User: The target is immunity protein 51 of a polymorphic toxin system, from Actinomycetes.

Target sequence: MAERMTLGEVEGSHSLSFDCGDLPVDDVIVAAGHEPNGYFWEGVAHLVAPDLVPQLELDSEGGMFCAYGPRGVLEGLRRLLKPYLEDGPRIARLIATAESSGFEFPD

Starting nanobody, numbered sequentially: EVKLVESGGGLVQPGGSLRLSCAASGSISSFEVMGWYRQTPGKQRDLVADIDTDGDTVYGDSVKGRFTISRDNTKNTVYLQMNSLKPEDTAVYYCYGQDEDFQQYWGQGTQVTVSS

The two are predicted to dock like this:
Amino acid sequence: MAERMTLGEVEGSHSLSFDCGDLPVDDVIVAAGHEPNGYFWEGVAHLVAPDLVPQLELDSEGGMFCAYGPRGVLEGLRRLLKPYLEDGPRIARLIATAESSGFEFPD
Amino acid sequence: EVKLVESGGGLVQPGGSLRLSCAASGSISSFEVMGWYRQTPGKQRDLVADIDTDGDTVYGDSVKGRFTISRDNTKNTVYLQMNSLKPEDTAVYYCYGQDEDFQQYWGQGTQVTVSS
Repeated sequence: MAERMTLGEVEGSHSLSFDCGDLPVDDVIVAAGHEPNGYFWEGVAHLVAPDLVPQLELDSEGGMFCAYGPRGVLEGLRRLLKPYLEDGPRIARLIATAESSGFEFPD
Repeated sequence: EVKLVESGGGLVQPGGSLRLSCAASGSISSFEVMGWYRQTPGKQRDLVADIDTDGDTVYGDSVKGRFTISRDNTKNTVYLQMNSLKPEDTAVYYCYGQDEDFQQYWGQGTQVTVSS
């Protein structure tokens, strides 16, 4: 079930990444007026994981979300992001709620 | 108003055990994820363990094999069994929950002190 997100390791350095631009929820994101790029997903991470993200280094690009940090923190982030990659209504509600509170996605 | 209330903290000797409980009260349907974070002075909160509604668990590297998380979904209650405690486990432990609308809820924290 986590096949879209990759938890990687090189010599004790851990990363969490996934490709952007081919997700089922992309049409919902575009319809809401946003670009479904790695920067948009950094915004989602800030919203759903505000206590984990300060422990990580976000280093995304247009085609990919990427975060570096301790493995346990990355596993937590993956857990919190997973439902939003898979569920259009859920990502739509997140966008609407976030914008009504003044949040600006960095996409 | 949703509140998370921790219990079970205290003073224990190295090698000992404690069991933390966290119960949610108030008008809430259910949490997608419940769990525990811990914090020492001057540091960020670290994930200790969490568990989703399917029973899938995540543990921080330093507690894996020693701590066990479980939950009772019918009561929005989560438990943390802490075995083989070390002085490094001394921290304030916070109960945590996230609902279906990405809203996050934190308890007030309970002190765990591992010392001889």

Advisor: All structures and binding effects here are computed predictions, with no experiment to confirm them.

User: What happens with tryptophan in place of the binder's Gln98, in CDR3?

Advisor: The glutamine hydrogen-bonds to the backbone of target Val48. With tryptophan, computed binding goes down sharply. The model cannot place this mutant reliably, perhaps because the rigid ring is too large for the space.

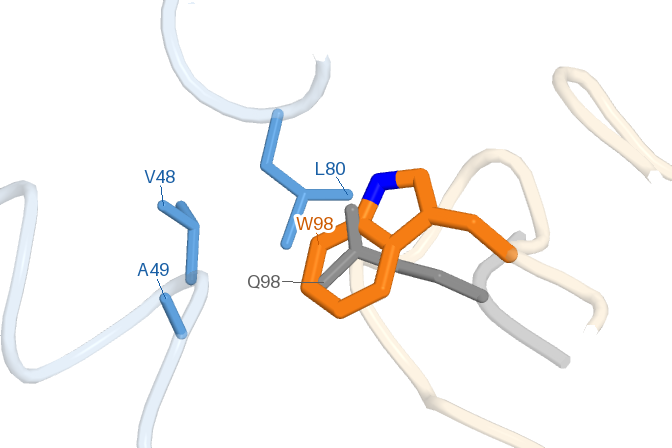
Gln98 (old side chain, gray) becomes tryptophan (new, orange) beside target Val48, Ala49 and Leu80 (blue). Here and below, any dashes link polar atoms that lie close in one sampled model; some don't hold up in repeat predictions, and the text doesn't count them.

User: And tryptophan in place of Val33, in CDR1?

Advisor: Val33 rests against target Arg79. The mutant scores far below the parent sequence. No dependable binding arrangement emerges, so crowding is only a guess.

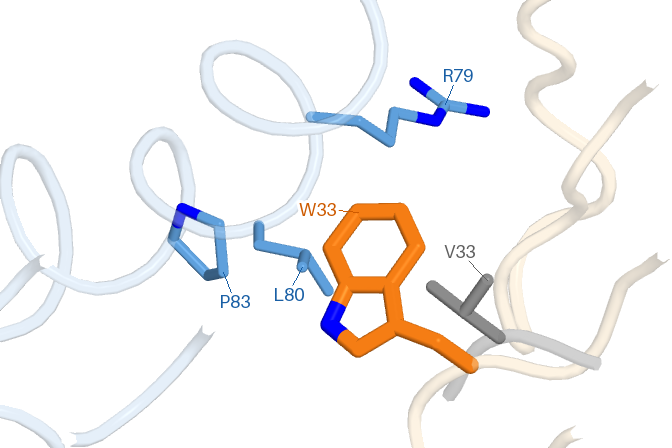
Tryptophan replaces Val33 near target Arg79, Leu80 and Pro83.

User: What about asparagine in place of Asp56, in CDR2?

Advisor: Asp56 hydrogen-bonds through its backbone to target Arg79. The predicted effect is negative. The new contacts are uncertain, but removing a negative charge may reduce attraction to the arginine.

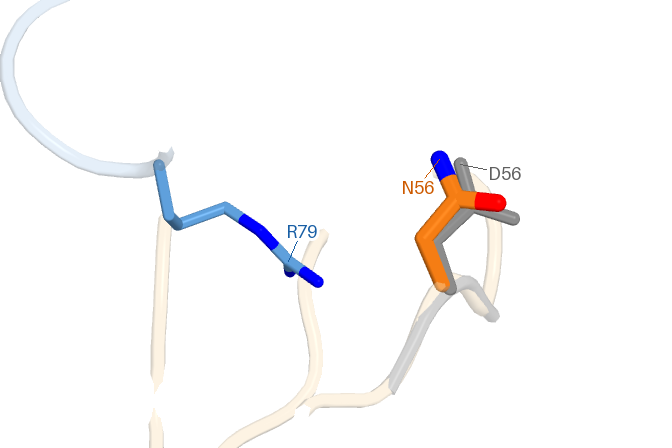
Asparagine replaces Asp56 near target Arg79, with the mutant overlaid on the earlier pose.

User: What does glycine in place of Asp52 do in that loop?

Advisor: Asp52 lies against target Arg79 and forms a salt bridge with it. The swap is predicted to strengthen binding and joins the parent sequence. Glycine only grazes Arg79, but binder Val33 now meets target Leu80, binder Tyr37 meets target Asp51, and binder Asp61 hydrogen-bonds to the backbone of target Gly72. Hydrogen bonds from binder Gln104 to target Val48 and binder Trp106 to target Asp51 disappear. Removing the side chain may let the binder settle differently, while its Asp50 still pairs with the arginine.

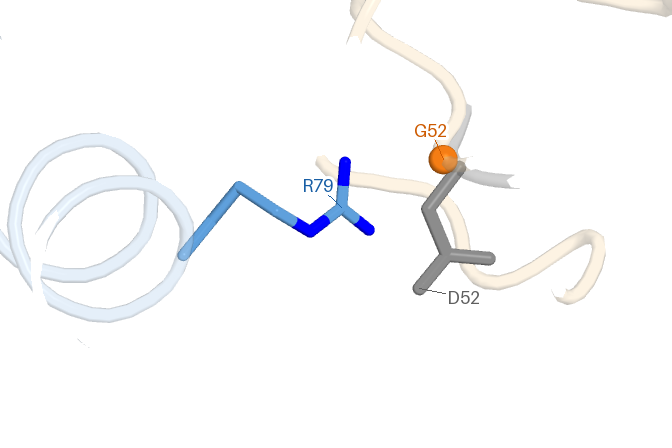
Glycine replaces Asp52 beside target Arg79.

User: How does tyrosine in place of Val58 fare?

Advisor: This CDR2 valine sits against target Glu75 and Arg79. By the model, the mutant is much less likely to bind. Tyrosine keeps both contacts and hydrogen-bonds to Glu75, while binder Gln44 reaches target Pro70 and Val73, and binder Leu47 reaches target Gly76. However, binder Val33, Tyr37 and Asp56 lose their respective contacts with target Leu80, Asp51 and Arg79. The ring may push the binder into a poorer fit.

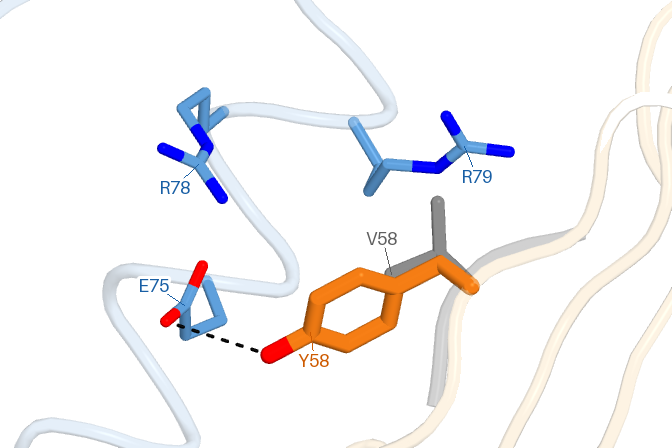
Tyrosine replaces Val58 near target Glu75, Arg78 and Arg79, with the old binder overlaid on the new pose.

User: And tyrosine in place of Glu100, in CDR3?

Advisor: Glu100 forms a salt bridge with target Arg93. The predicted effect is strongly negative. Tyrosine offers that arginine a backbone hydrogen bond instead. Binder Trp106 regains its hydrogen bond to target Asp51, but binder Tyr37 leaves that residue, and binder Asp61 loses its bond to target Gly72. The missing charge pair is a plausible cause.

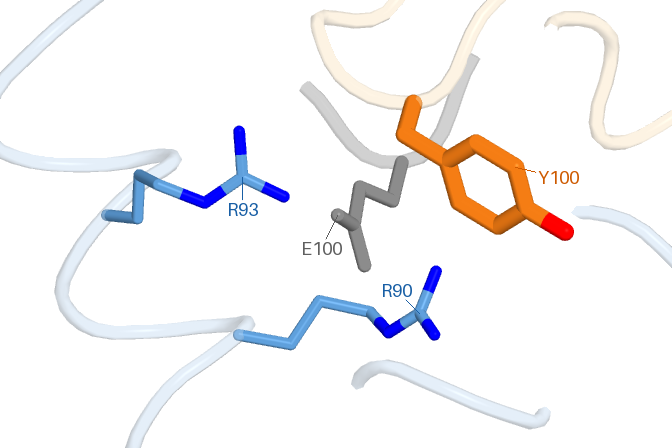
Tyrosine replaces Glu100 near target Arg90 and Arg93.

User: What comes of aspartate in place of Glu32, in CDR1?

Advisor: Glu32 makes a salt bridge to target Arg90. Computed binding goes up, and Asp32 is carried forward with Gly52. The bridge persists, so the contacts do not explain the gain. Possibly the shorter side chain gives up less freedom on pairing.

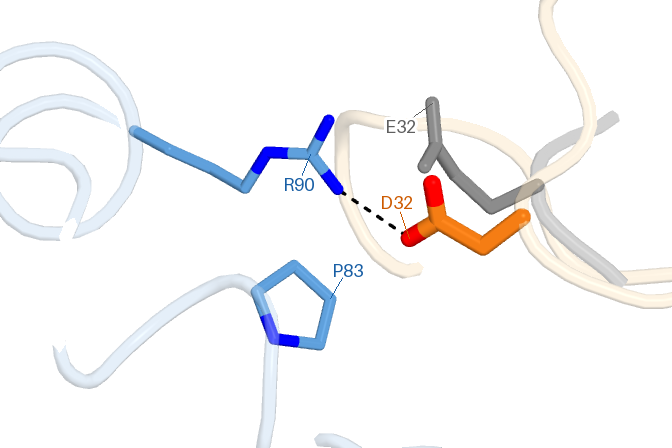
Aspartate replaces Glu32 near target Pro83 and Arg90.

User: What about tryptophan in place of Phe102?

Advisor: This CDR3 ring nestles against target Leu47, Val48, Leu94 and Thr97, a largely nonpolar patch formed by helices. The mutant scores below the parent sequence. Tryptophan keeps those contacts and adds target Tyr84, so lost contact is not the explanation. Its shape may suit the patch less well.

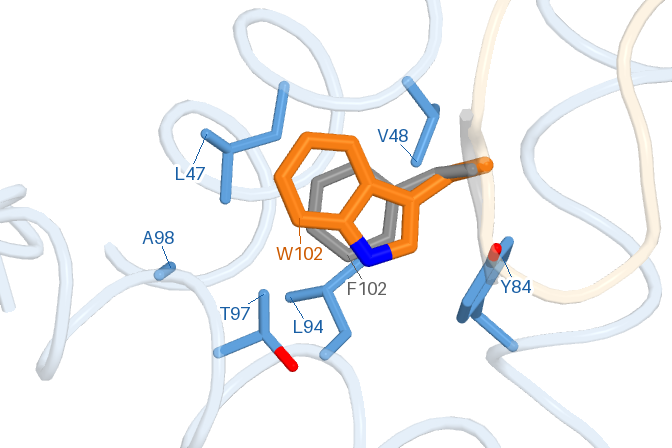
Tryptophan replaces Phe102 among target Leu47, Val48, Tyr84, Leu94, Thr97 and Ala98.

User: And tryptophan in place of Tyr96, also in CDR3?

Advisor: Tyr96 has no consistent contact with the target. The mutant is more likely to bind, by the model, so Trp96 enters the parent sequence. It touches target Leu80, suggesting that the larger ring spans a gap to cover nonpolar surface.

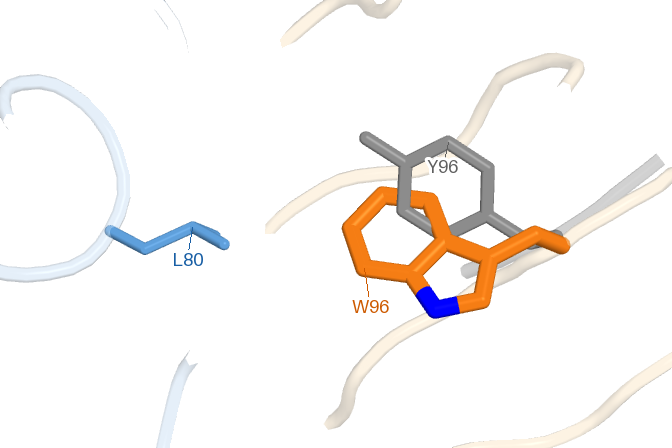
Tryptophan replaces Tyr96 beside target Leu80.

User: What does leucine in place of Asp54 do?

Advisor: This CDR2 aspartate only brushes target Arg79. The swap is predicted to weaken binding greatly. Leucine finds no lasting partner, and binder Arg45 loses its backbone hydrogen bond to target Gln55. The aspartate may attract the arginine from a distance or support the loop's shape.

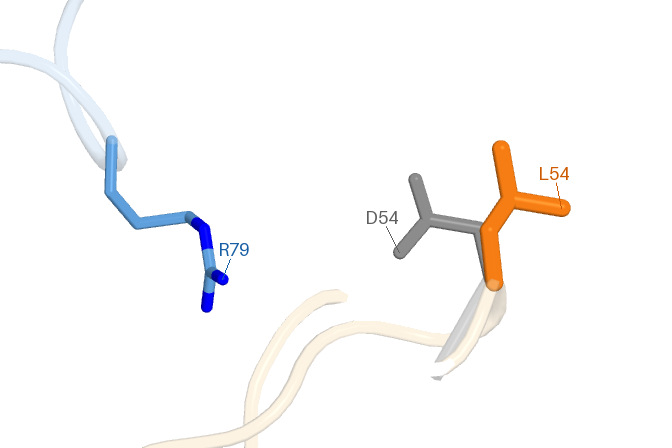
Leucine replaces Asp54 near target Arg79.

User: How about isoleucine in place of Phe102?

Advisor: The binder's ring covers target Leu47, Val48, Leu94 and Thr97. With isoleucine, computed binding goes down. It reaches only Leu47 and Leu94 of that patch. Together with the tryptophan result, this suggests that size and shape matter beyond being nonpolar.

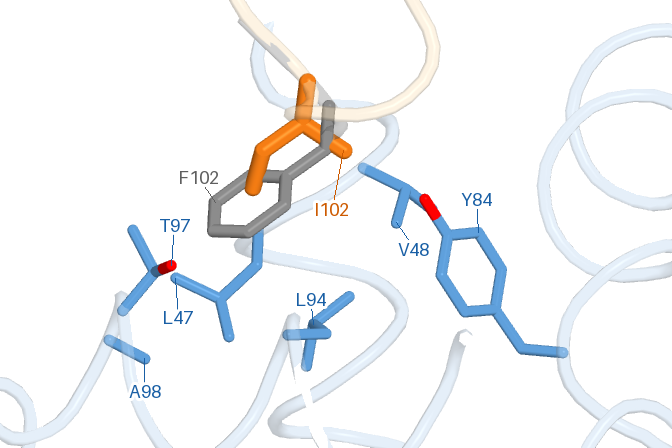
Isoleucine replaces Phe102 among target Leu47, Val48, Tyr84, Leu94, Thr97 and Ala98.

User: And glutamate in place of the binder's Asp56?

Advisor: The aspartate's backbone hydrogen-bonds to target Arg79. The mutant scores about level with the parent sequence, which keeps Asp56. Glutamate makes the same bond. Given the asparagine result, charge seems more important here than length.

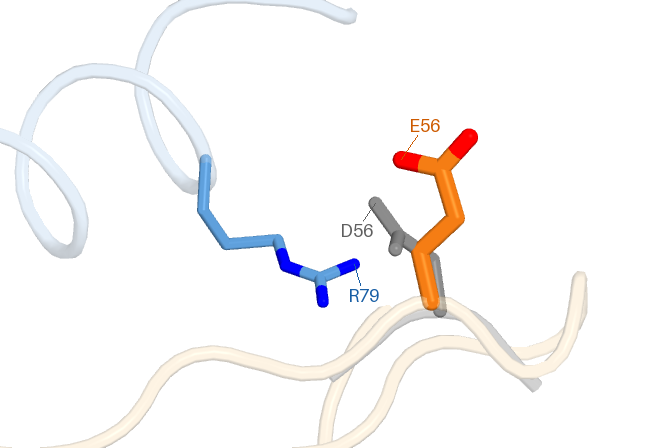
Glutamate replaces Asp56 beside target Arg79.

User: What happens with asparagine in place of the binder's Asp32?

Advisor: Asp32 holds the salt bridge to target Arg90. The predicted effect is negative. Asparagine is similar in size but neutral, and it hardly contacts the arginine, which points to a need for the charge that both aspartate and glutamate supply.

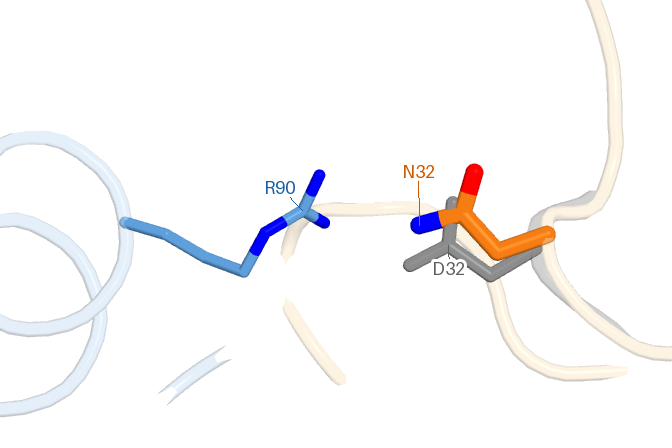
Asparagine replaces Asp32 beside target Arg90.

User: What about leucine in place of Phe31, in CDR1?

Advisor: Phe31 has no regular partner on the target. Computed binding is essentially unchanged, and phenylalanine stays. Leucine finds no partner either, so this position probably contributes little directly.

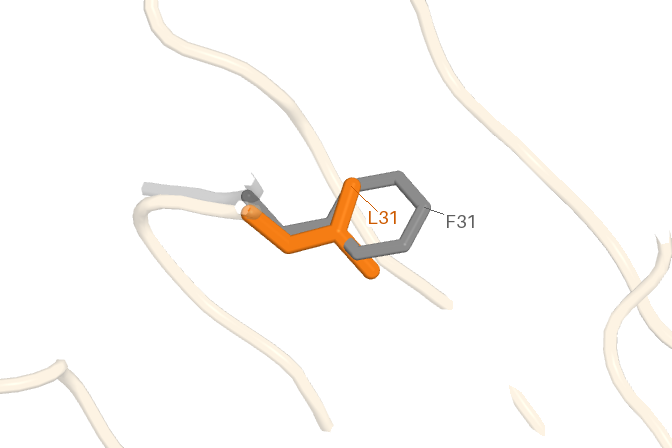
Leucine replaces Phe31, with no target residue near enough to draw.

User: And phenylalanine in place of the binder's Val33?

Advisor: The valine leans on target Arg79. The mutant scores far below the parent sequence. Phenylalanine touches both Arg79 and Leu80 of the target, so the contacts alone do not account for the drop. As with tryptophan here, an aromatic ring may be too bulky.

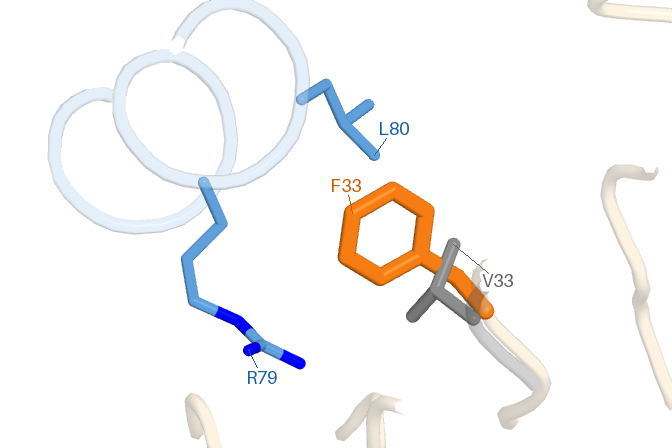
Phenylalanine replaces Val33 near target Arg79 and Leu80.

User: How does methionine in place of the binder's Gln98 fare?

Advisor: Gln98 hydrogen-bonds to the backbone of target Val48. The predicted effect is roughly neutral, so glutamine remains. Methionine lies against target Val48 and Leu80, and this packing may offset the lost bond. Its slim, flexible chain plausibly fits where tryptophan does not.

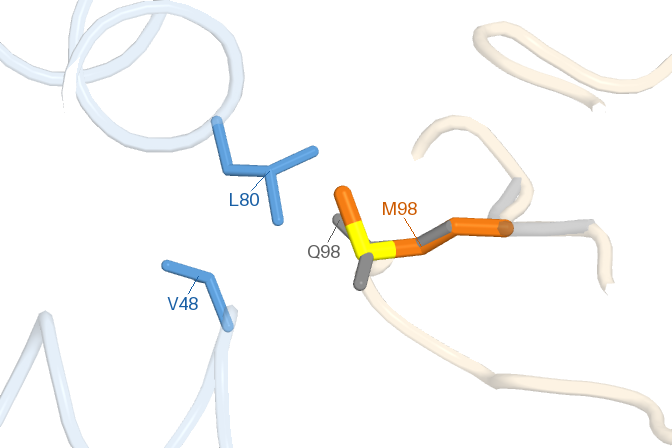
Methionine replaces Gln98 near target Val48 and Leu80.

User: Which design comes out best overall?

Advisor: The nanobody carrying Asp32, Gly52 and Trp96 scores far above the start in predicted binding, and its interface is modeled with confidence.

Its sequence: EVKLVESGGGLVQPGGSLRLSCAASGSISSFDVMGWYRQTPGKQRDLVADIGTDGDTVYGDSVKGRFTISRDNTKNTVYLQMNSLKPEDTAVYYCWGQDEDFQQYWGQGTQVTVSS

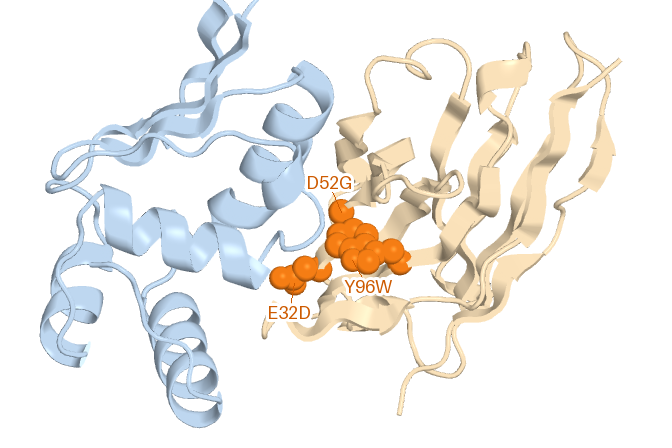
The final complex, with the target pale blue, the binder pale orange and side chains changed from the start as orange spheres.

User: What does this target want from a binder?

Advisor: The predictions favor acidic side chains facing the arginines on the target's helices: binder Asp32 for Arg90, binder Glu100 and Asp101 for Arg93, and binder Asp50, Asp54 and either acid at 56 around Arg79. Binder position 52 is the exception, where glycine outscores a salt-bridging aspartate.

For nonpolar surfaces, they favor well-matched shapes: binder Phe102 on the patch around target Leu47 and Leu94, binder Trp96 on target Leu80, and a slender glutamine or methionine at 98 beside target Val48. The binder's framework also contributes, with Tyr37 and Trp106 against target Asp51, though no swap probes these, or binder Asp50 and Asp101.

The predictions disfavor aromatic rings in place of binder Val33 or Val58, tryptophan at 98, tryptophan or isoleucine at 102, and loss of charge at 32, 54, 56 or 100. An added contact does not by itself raise computed binding.